# Tuning a minibinder against a Mobiluncus helix-turn-helix regulator

The target, a helix-turn-helix transcriptional regulator from Mobiluncus: MTKSITWYEETVAGDSVNQVARKTGLSQSTLNRQVTQYYQLSPEAAVTIARAYKVDTLEALIVTDLITPEEAASYRNVDLDSLVPSVLERATDTQLTRELTRRLNMLAEMQASQD

The starting binder, 82 residues long: SSGESERERRRRLRRELRRQMFELLELTDLLAAMMERYARARARGESGESEEEFERERERQRAFLRMLQRPVEELQAELRAL

Folding the sequences together gives this model.
């Protein structure tokens, strides 16, 4: 059994693939194929499941090989608690979504320039 | 049971969506750090890194970026529905 399937079974705690699909909005047929045929979750499915079941999203990235444990640990060493309350108190929902979009666009441009 | 009013339910849902936005911001920070590390490694031009290793890293970054796009879109749609 692969890392991502072991993690999946622990995370969903006995929910069926159909129930997981309903709770997450993932395609039931796609999820079923990953669990029963490929025996590996896509990173998209793993993160979506982690968010819906309120577990650590960095672990979801590790078990799908999108990041290494060392990368996750290096990121976790930053003390974000001292910065987070100020940002949350001052940002509106619209500002946060706009910032997310800006970051995705910038990352896409960086990715394309690396070709 | 709490007996939530509709107004209280909307506030609770909005708070949950904001928490999710922050988690996504953290993931974009992580991807940016991975891209910076890649750029530094490529600029060094060290003989120990093959074109296959760089291509594998690019594929990993591309997959990570692709993974982030749907949650952001869904979250924006959920906020508009409130």
């Amino acid at each position: 059994m692969t890392k991502s399937i072991t993690w999946y079974e622990e995370t969903v705690a006995g929910d069926s693939v159909n129930q997981v699909a309903r709770k997450t909005g993932l395609s039931q047929s796609t999820l079923n194929r990953q669990v029963t045929q490929y025996y590996q979750l896509s990173p998209e499915a793993a993160v979506t499941i982690a968010r819906a079941y309120k577990v650590d999203t960095l672990e979801a990235l590790i078990v799908t090989d999108l990041i290494t444990p060392e990368e996750a640990a290096s990121y976790r060493n930053v003390d974000l608690d001292s910065l987070v309350p100020s940002v949350l108190e001052r940002a509106t929902d619209t500002q946060l979504t706009r910032e997310l979009t800006r970051r995705l666009n910038m990352l896409a441009e960086m990715q394309a320039s690396q070709d | 049971s709490s007996g939530e009013s509709e107004r209280e339910r909307r506030r609770r849902l909005r708070r949950e969506l904001r928490r999710q936005m922050f988690e996504l911001l953290e993931l974009t920070d992580l991807l940016a750090a991975m891209m910076e590390r890649y750029a530094r490694a490529r600029a060094r031009g060290e003989s120990g890194e093959s074109e296959e290793e760089f291509e594998r890293e690019r594929e990993r970054q591309r997959a990570f970026l692709r993974m982030l796009q749907r949650p952001v879109e869904e979250l924006q749609a959920e906020l508009r529905a409130l």

The site is mostly helical. Binder helix 1 runs along target D93, L96, L100, R103 and L107 and also meets I67 and Y75, while helix 2 reaches target P43, E44, L66 and L104. All structures and outcomes here are computed, not measured, and real binding may differ.

Mutations are always in the binder. Each variant is built on the reference, the best design so far, and compared with it.

## L27E/L30V

Is L27E/L30V predicted to bind at least as well as the reference? No, it falls far short. Binder L27 grazes target T57, L58 and L61, and binder L30 packs against target I67 and Y75. The variant cannot be docked reliably, so its contacts are unknown, but a charge beside leucines and a shorter side chain could both hurt.

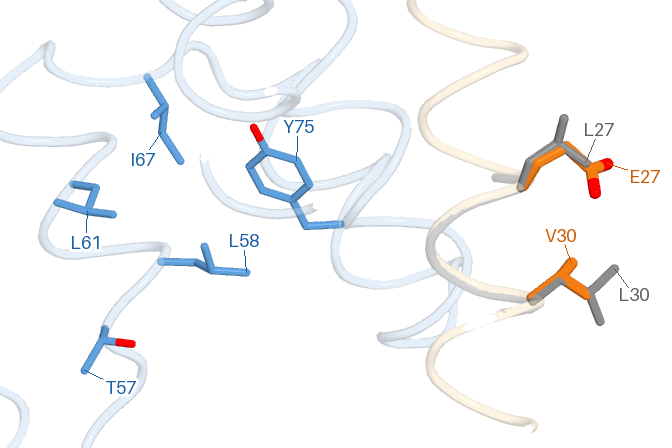
L27E and L30V near target L58, L61, I67 and Y75, with old side chains gray, new ones orange and target residues blue. Here and below, any dashes link polar atoms that lie close in one sampled model; the text counts only contacts that most of the models share.

## E26Q/L27M/Y38W

What would you anticipate from E26Q/L27M/Y38W? A predicted decline. Binder M27 settles against target L61, and W38 keeps the tyrosine's contact with target Q114. However, Q26 only brushes target Y75 and L80, where glutamate packed, and binder E16 loses its salt bridge to target K54. These losses may outweigh the added packing.

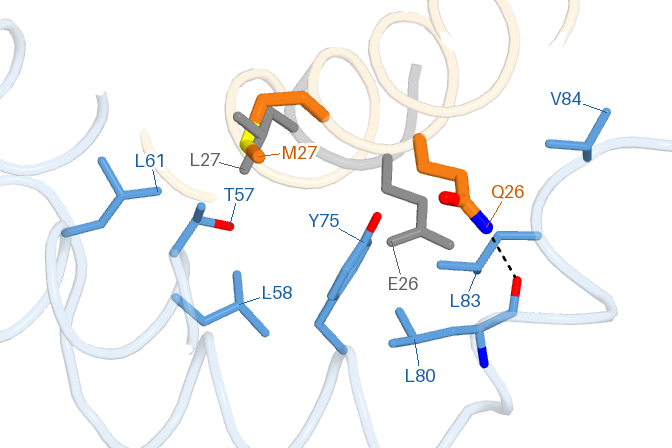
E26Q and L27M beside target L61, Y75 and L80.

## R18M/L25R/Y38L

How does R18M/L25R/Y38L compare with the reference? It is predicted to bind far worse, and no dependable complex emerges. The mutations remove binder R18's salt bridge to target D93 and shrink the residue touching target Q114. They also put a positive charge where L25 packs against target L100 and R103, plausibly repelling that arginine.

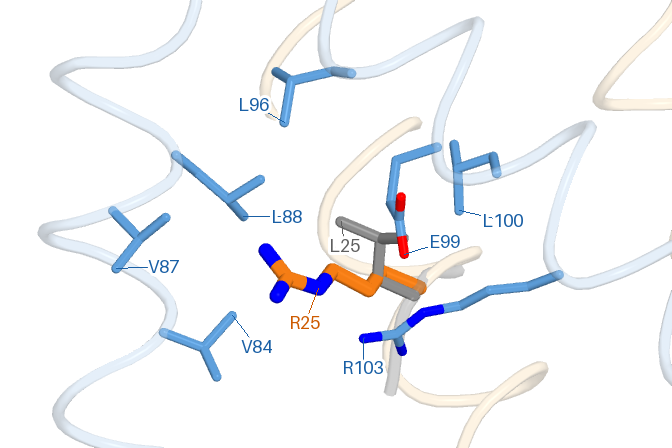
L25R among target L96, L100 and R103.

## E26I/L30I

Does E26I/L30I lose affinity? No, it is predicted to gain, and becomes the reference. Both isoleucines pack on target Y75, although position 26 gives up its backbone hydrogen bond there and its contact with target L80, and position 30 leaves target I67. Nonpolar side chains may suit the tyrosine ring, but the contacts alone do not explain the gain.

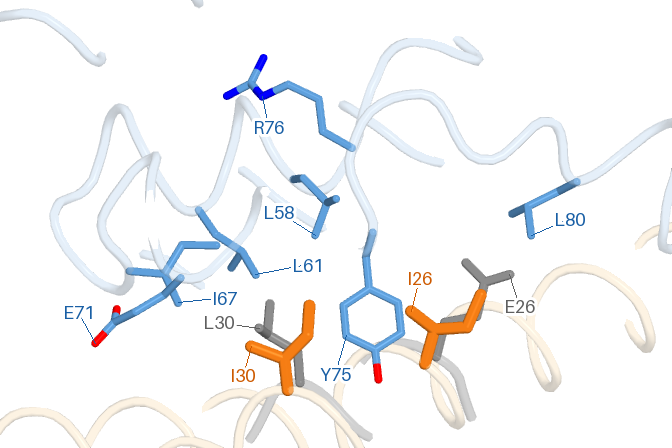
E26I and L30I near target I67, Y75 and L80.

## Y38L/P71E

Which way does predicted binding move with Y38L/P71E? Upward, so both mutations are carried forward. Binder P71 hardly reaches target R51, whereas glutamate forms a salt bridge with it. Binder L38 largely lets go of target Q114. The new charge pair and the removal of a proline from helix 2 are plausible causes, though neither mutation is tested alone.

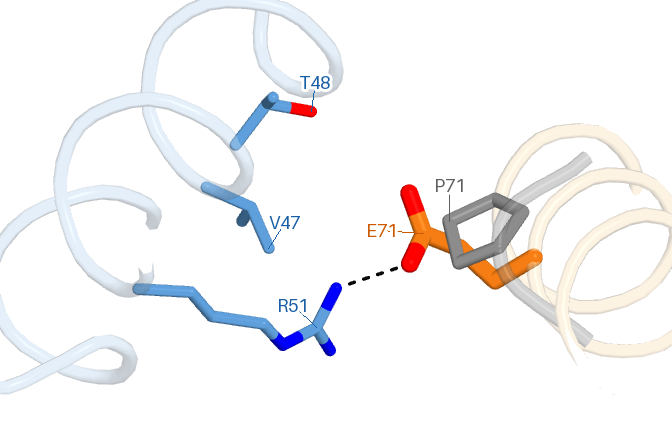
P71E near target V47, T48 and R51.

## M35Y/S47E/R66E

Is M35Y/S47E/R66E expected to match the reference? No, it falls well below it. Binder Y35 keeps methionine's packing on target L107, M110 and Q111, trading a backbone hydrogen bond to Q114 for a hydrogen bond to Q111. Binder positions 47 and 66 have no lasting target contact before or after. These local changes do not account for so large a drop.

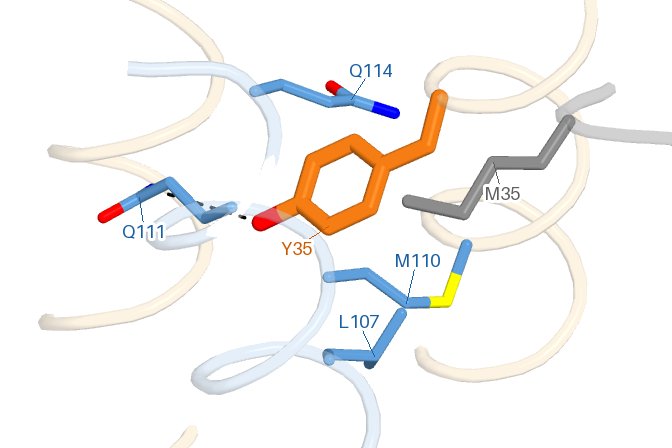
M35Y against target L107, M110, Q111 and Q114.

## R37G/E71K

What outcome would you expect from R37G/E71K? A decline in predicted binding. Lysine at binder position 71 loses the salt bridge to target R51, as expected for like charges. Binder position 37 holds no steady contact either way, but glycine may loosen helix 1.

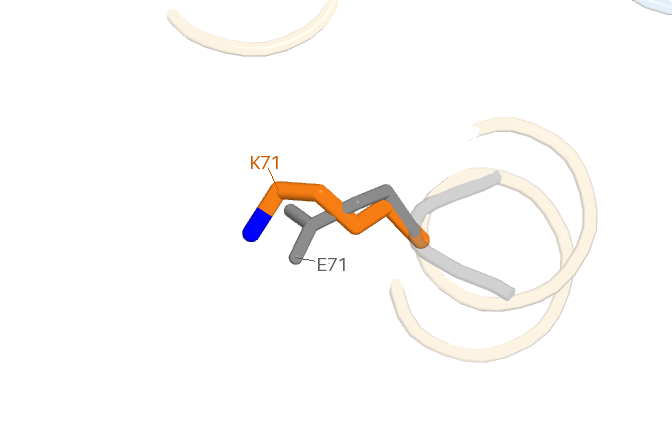
E71K, with the old binder overlaid on the new pose and no target residue near enough to draw.

## E36K/R37M/R60V

Where does E36K/R37M/R60V stand against the reference? Its modelled binding is worse. Binder K36 gains packing on target M110, and M37 skims target S74. Binder R60 packs on target L66, hydrogen-bonds to its backbone and pairs with target E71, whereas the short, uncharged valine only grazes L66. That loss is a likely contributor.

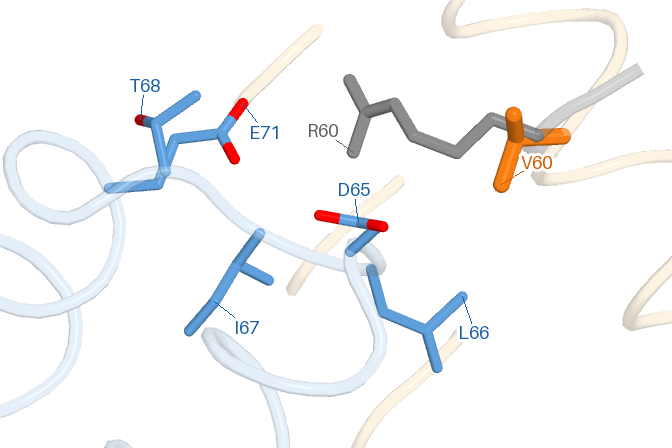
R60V beside target L66 and E71.

## F22M/T28P

Does F22M/T28P lose affinity? Yes, the predicted loss is large. Binder M22 adds target L88 and E89 to phenylalanine's contact with L96. Binder P28 still packs on target R103 and L107 but lacks threonine's hydrogen bond to R103. A proline in mid-helix may also distort helix 1.

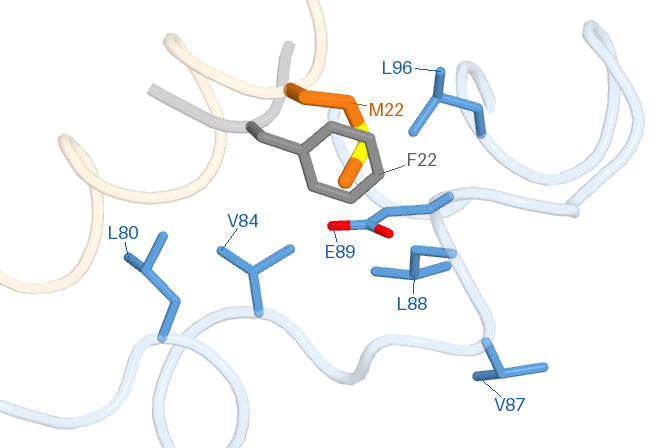
F22M among target L88, E89 and L96.

## L27Y/R60M

In which direction does L27Y/R60M push predicted binding? Sharply downward. Binder position 27 leaves target L61, and the tyrosine packs and hydrogen-bonds at target T57 instead. Binder M60 touches target P43, abandoning arginine's links to target L66 and E71. As with valine, a nonpolar side chain here cannot replace those polar bonds, which may be part of the cost.

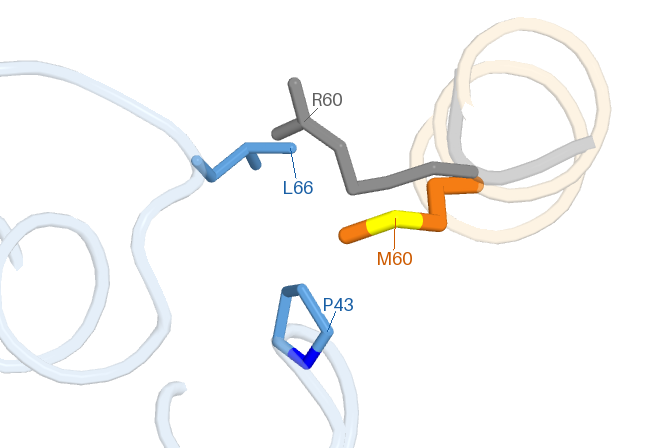
R60M near target P43 and L66, with the old binder overlaid on the new pose.

## L25Y/M34R

Does L25Y/M34R reach the reference's predicted binding? No, it falls short. Binder Y25 extends leucine's packing on target L100 and R103 to L96 and E99. Binder R34 turns methionine's packing on target E71 into a salt bridge and bonds to the backbone of target L66, while binder R60 loses its own bond there. The arginines may compete, so the added contacts need not be a net gain.

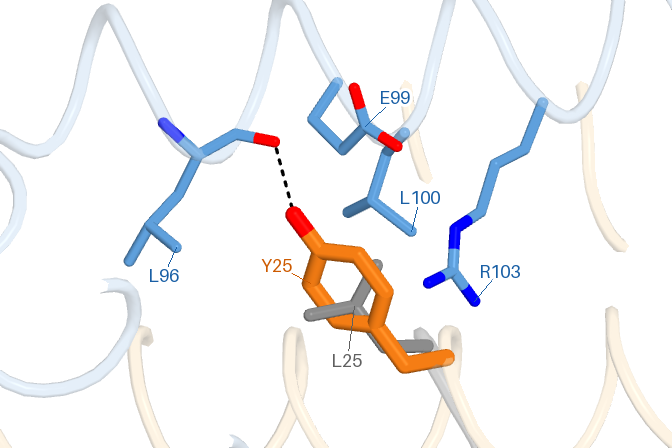
L25Y against target L96, E99, L100 and R103.

## D29S/M34L/M67F

What would you anticipate from D29S/M34L/M67F? A predicted improvement, making this the new reference. Binder S29 gives up aspartate's packing on target Y75 and salt bridge to R103, and instead hydrogen-bonds to R103 and the backbone of L83. Binder L34 shifts from target E71 to the nonpolar L66 and I67, while binder R37 pairs with that glutamate. Binder F67 keeps target E44 and exchanges P43, L61 and L66 for V47. Better-matched chemistry may explain the gain, but the credit cannot be divided.

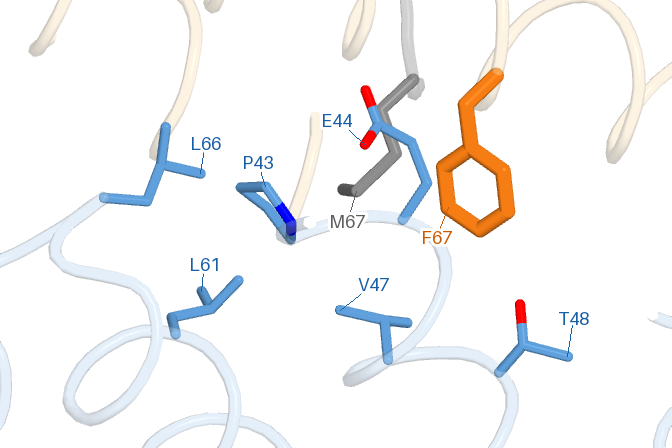
M67F near target P43, E44, V47 and L66.

## F22V/A63R/F67M

How does F22V/A63R/F67M compare with the reference? It is expected to bind worse. Binder R63 forms a salt bridge with target E44, which alanine scarcely touches, and M67 keeps phenylalanine's contacts with target E44 and V47. Binder F22 now spans target V84, L88, E89 and L96, and valine retains only L88, probably leaving that patch underfilled.

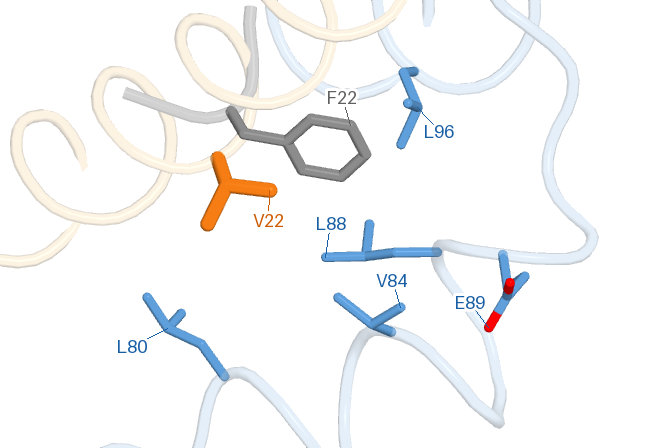
F22V near target V84, L88, E89 and L96.

## Q20N/L34I

Does Q20N/L34I lose affinity? No, predicted affinity is about the same, and the reference stays. The shorter binder N20 slips back from target R51, and I34 keeps target L66 but not I67. Both mutations conserve the side chain's chemistry, which may be why they are tolerated.

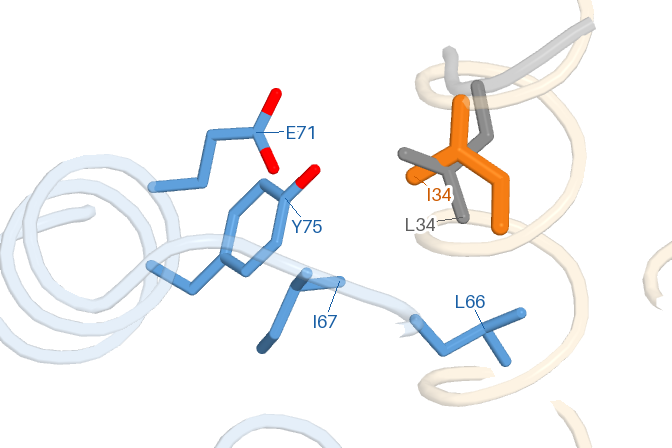
L34I beside target L66 and I67.

## F22V/I30L

Which way does predicted binding go with F22V/I30L? Downward. Binder L30 keeps target Y75 and regains I67, but V22 loses target E89 and L96. Binder L25 also comes away from target V84 and L88, as in the earlier F22V variant, suggesting that the aromatic ring supports its neighbour's packing.

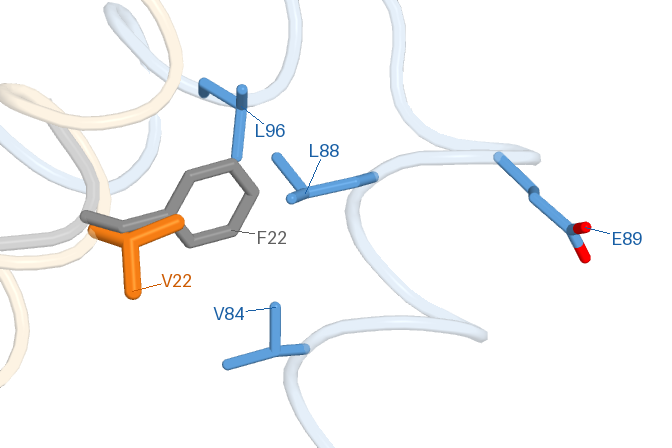
F22V with target V84, L88, E89 and L96.

## I30V/R37Y

Is I30V/R37Y predicted to hold its own against the reference? No, it falls far short. Binder V30 still packs on target Y75, but Y37 loses arginine's salt bridge to target E71 and finds no stable partner. That lost pair and the smaller side chain at position 30 could both contribute.

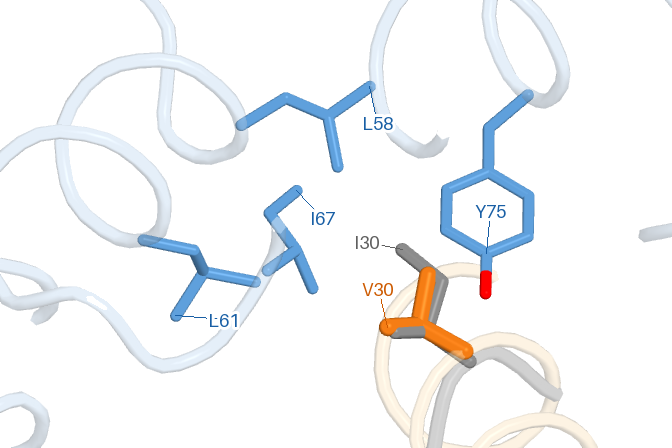
I30V near target L61, I67 and Y75.

## What the target wants

The best design carries E26I/D29S/L30I/M34L/Y38L/M67F/P71E. It is predicted to bind far better than the start, with a confidently modelled interface.

Its sequence is: SSGESERERRRRLRRELRRQMFELLILTSILAALMERLARARARGESGESEEEFERERERQRAFLRFLQREVEELQAELRAL

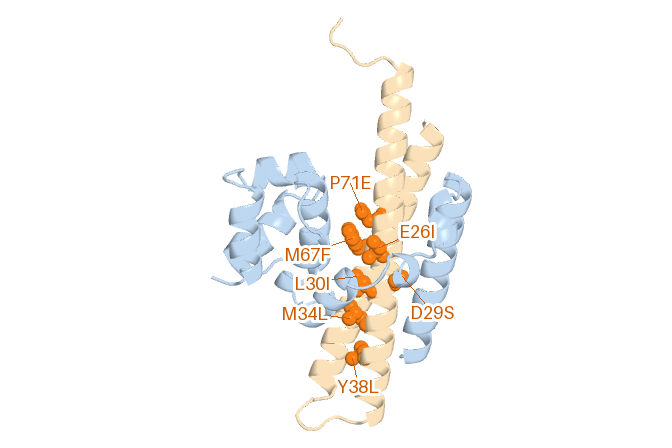
The final complex, with the target pale blue, the binder pale orange and side chains that differ from the start as orange spheres.

Because mutations come in groups, preferences at single positions are inferences. The predictions favor a nonpolar core: binder M21, L24, L25, L31, M35, L65 and V72 along target L96, L100, L104 and L107, with the large ring of F22 over target V84 and L88. They also favor isoleucine at binder 26 and 30, near target V84 and Y75, and leucine or isoleucine at 34, against target L66. Binder F64 and F67 cover target E44 and V47.

Around this core, they favor matched polar partners. Binder R14 and R18 pair with target D93, binder R37 with target E71, and binder E23 and E71 with target R51. Binder T28 and S29 hydrogen-bond to target R103, and binder R60 to the backbone of target T64 and D65.

The changes to avoid, judging by the variants with weaker predicted binding, are valine at binder 22 or 30, proline at 28, lysine at 71, a charge or bulky ring at 25, 27 or 35 where tried, and loss of arginine at 37 or 60.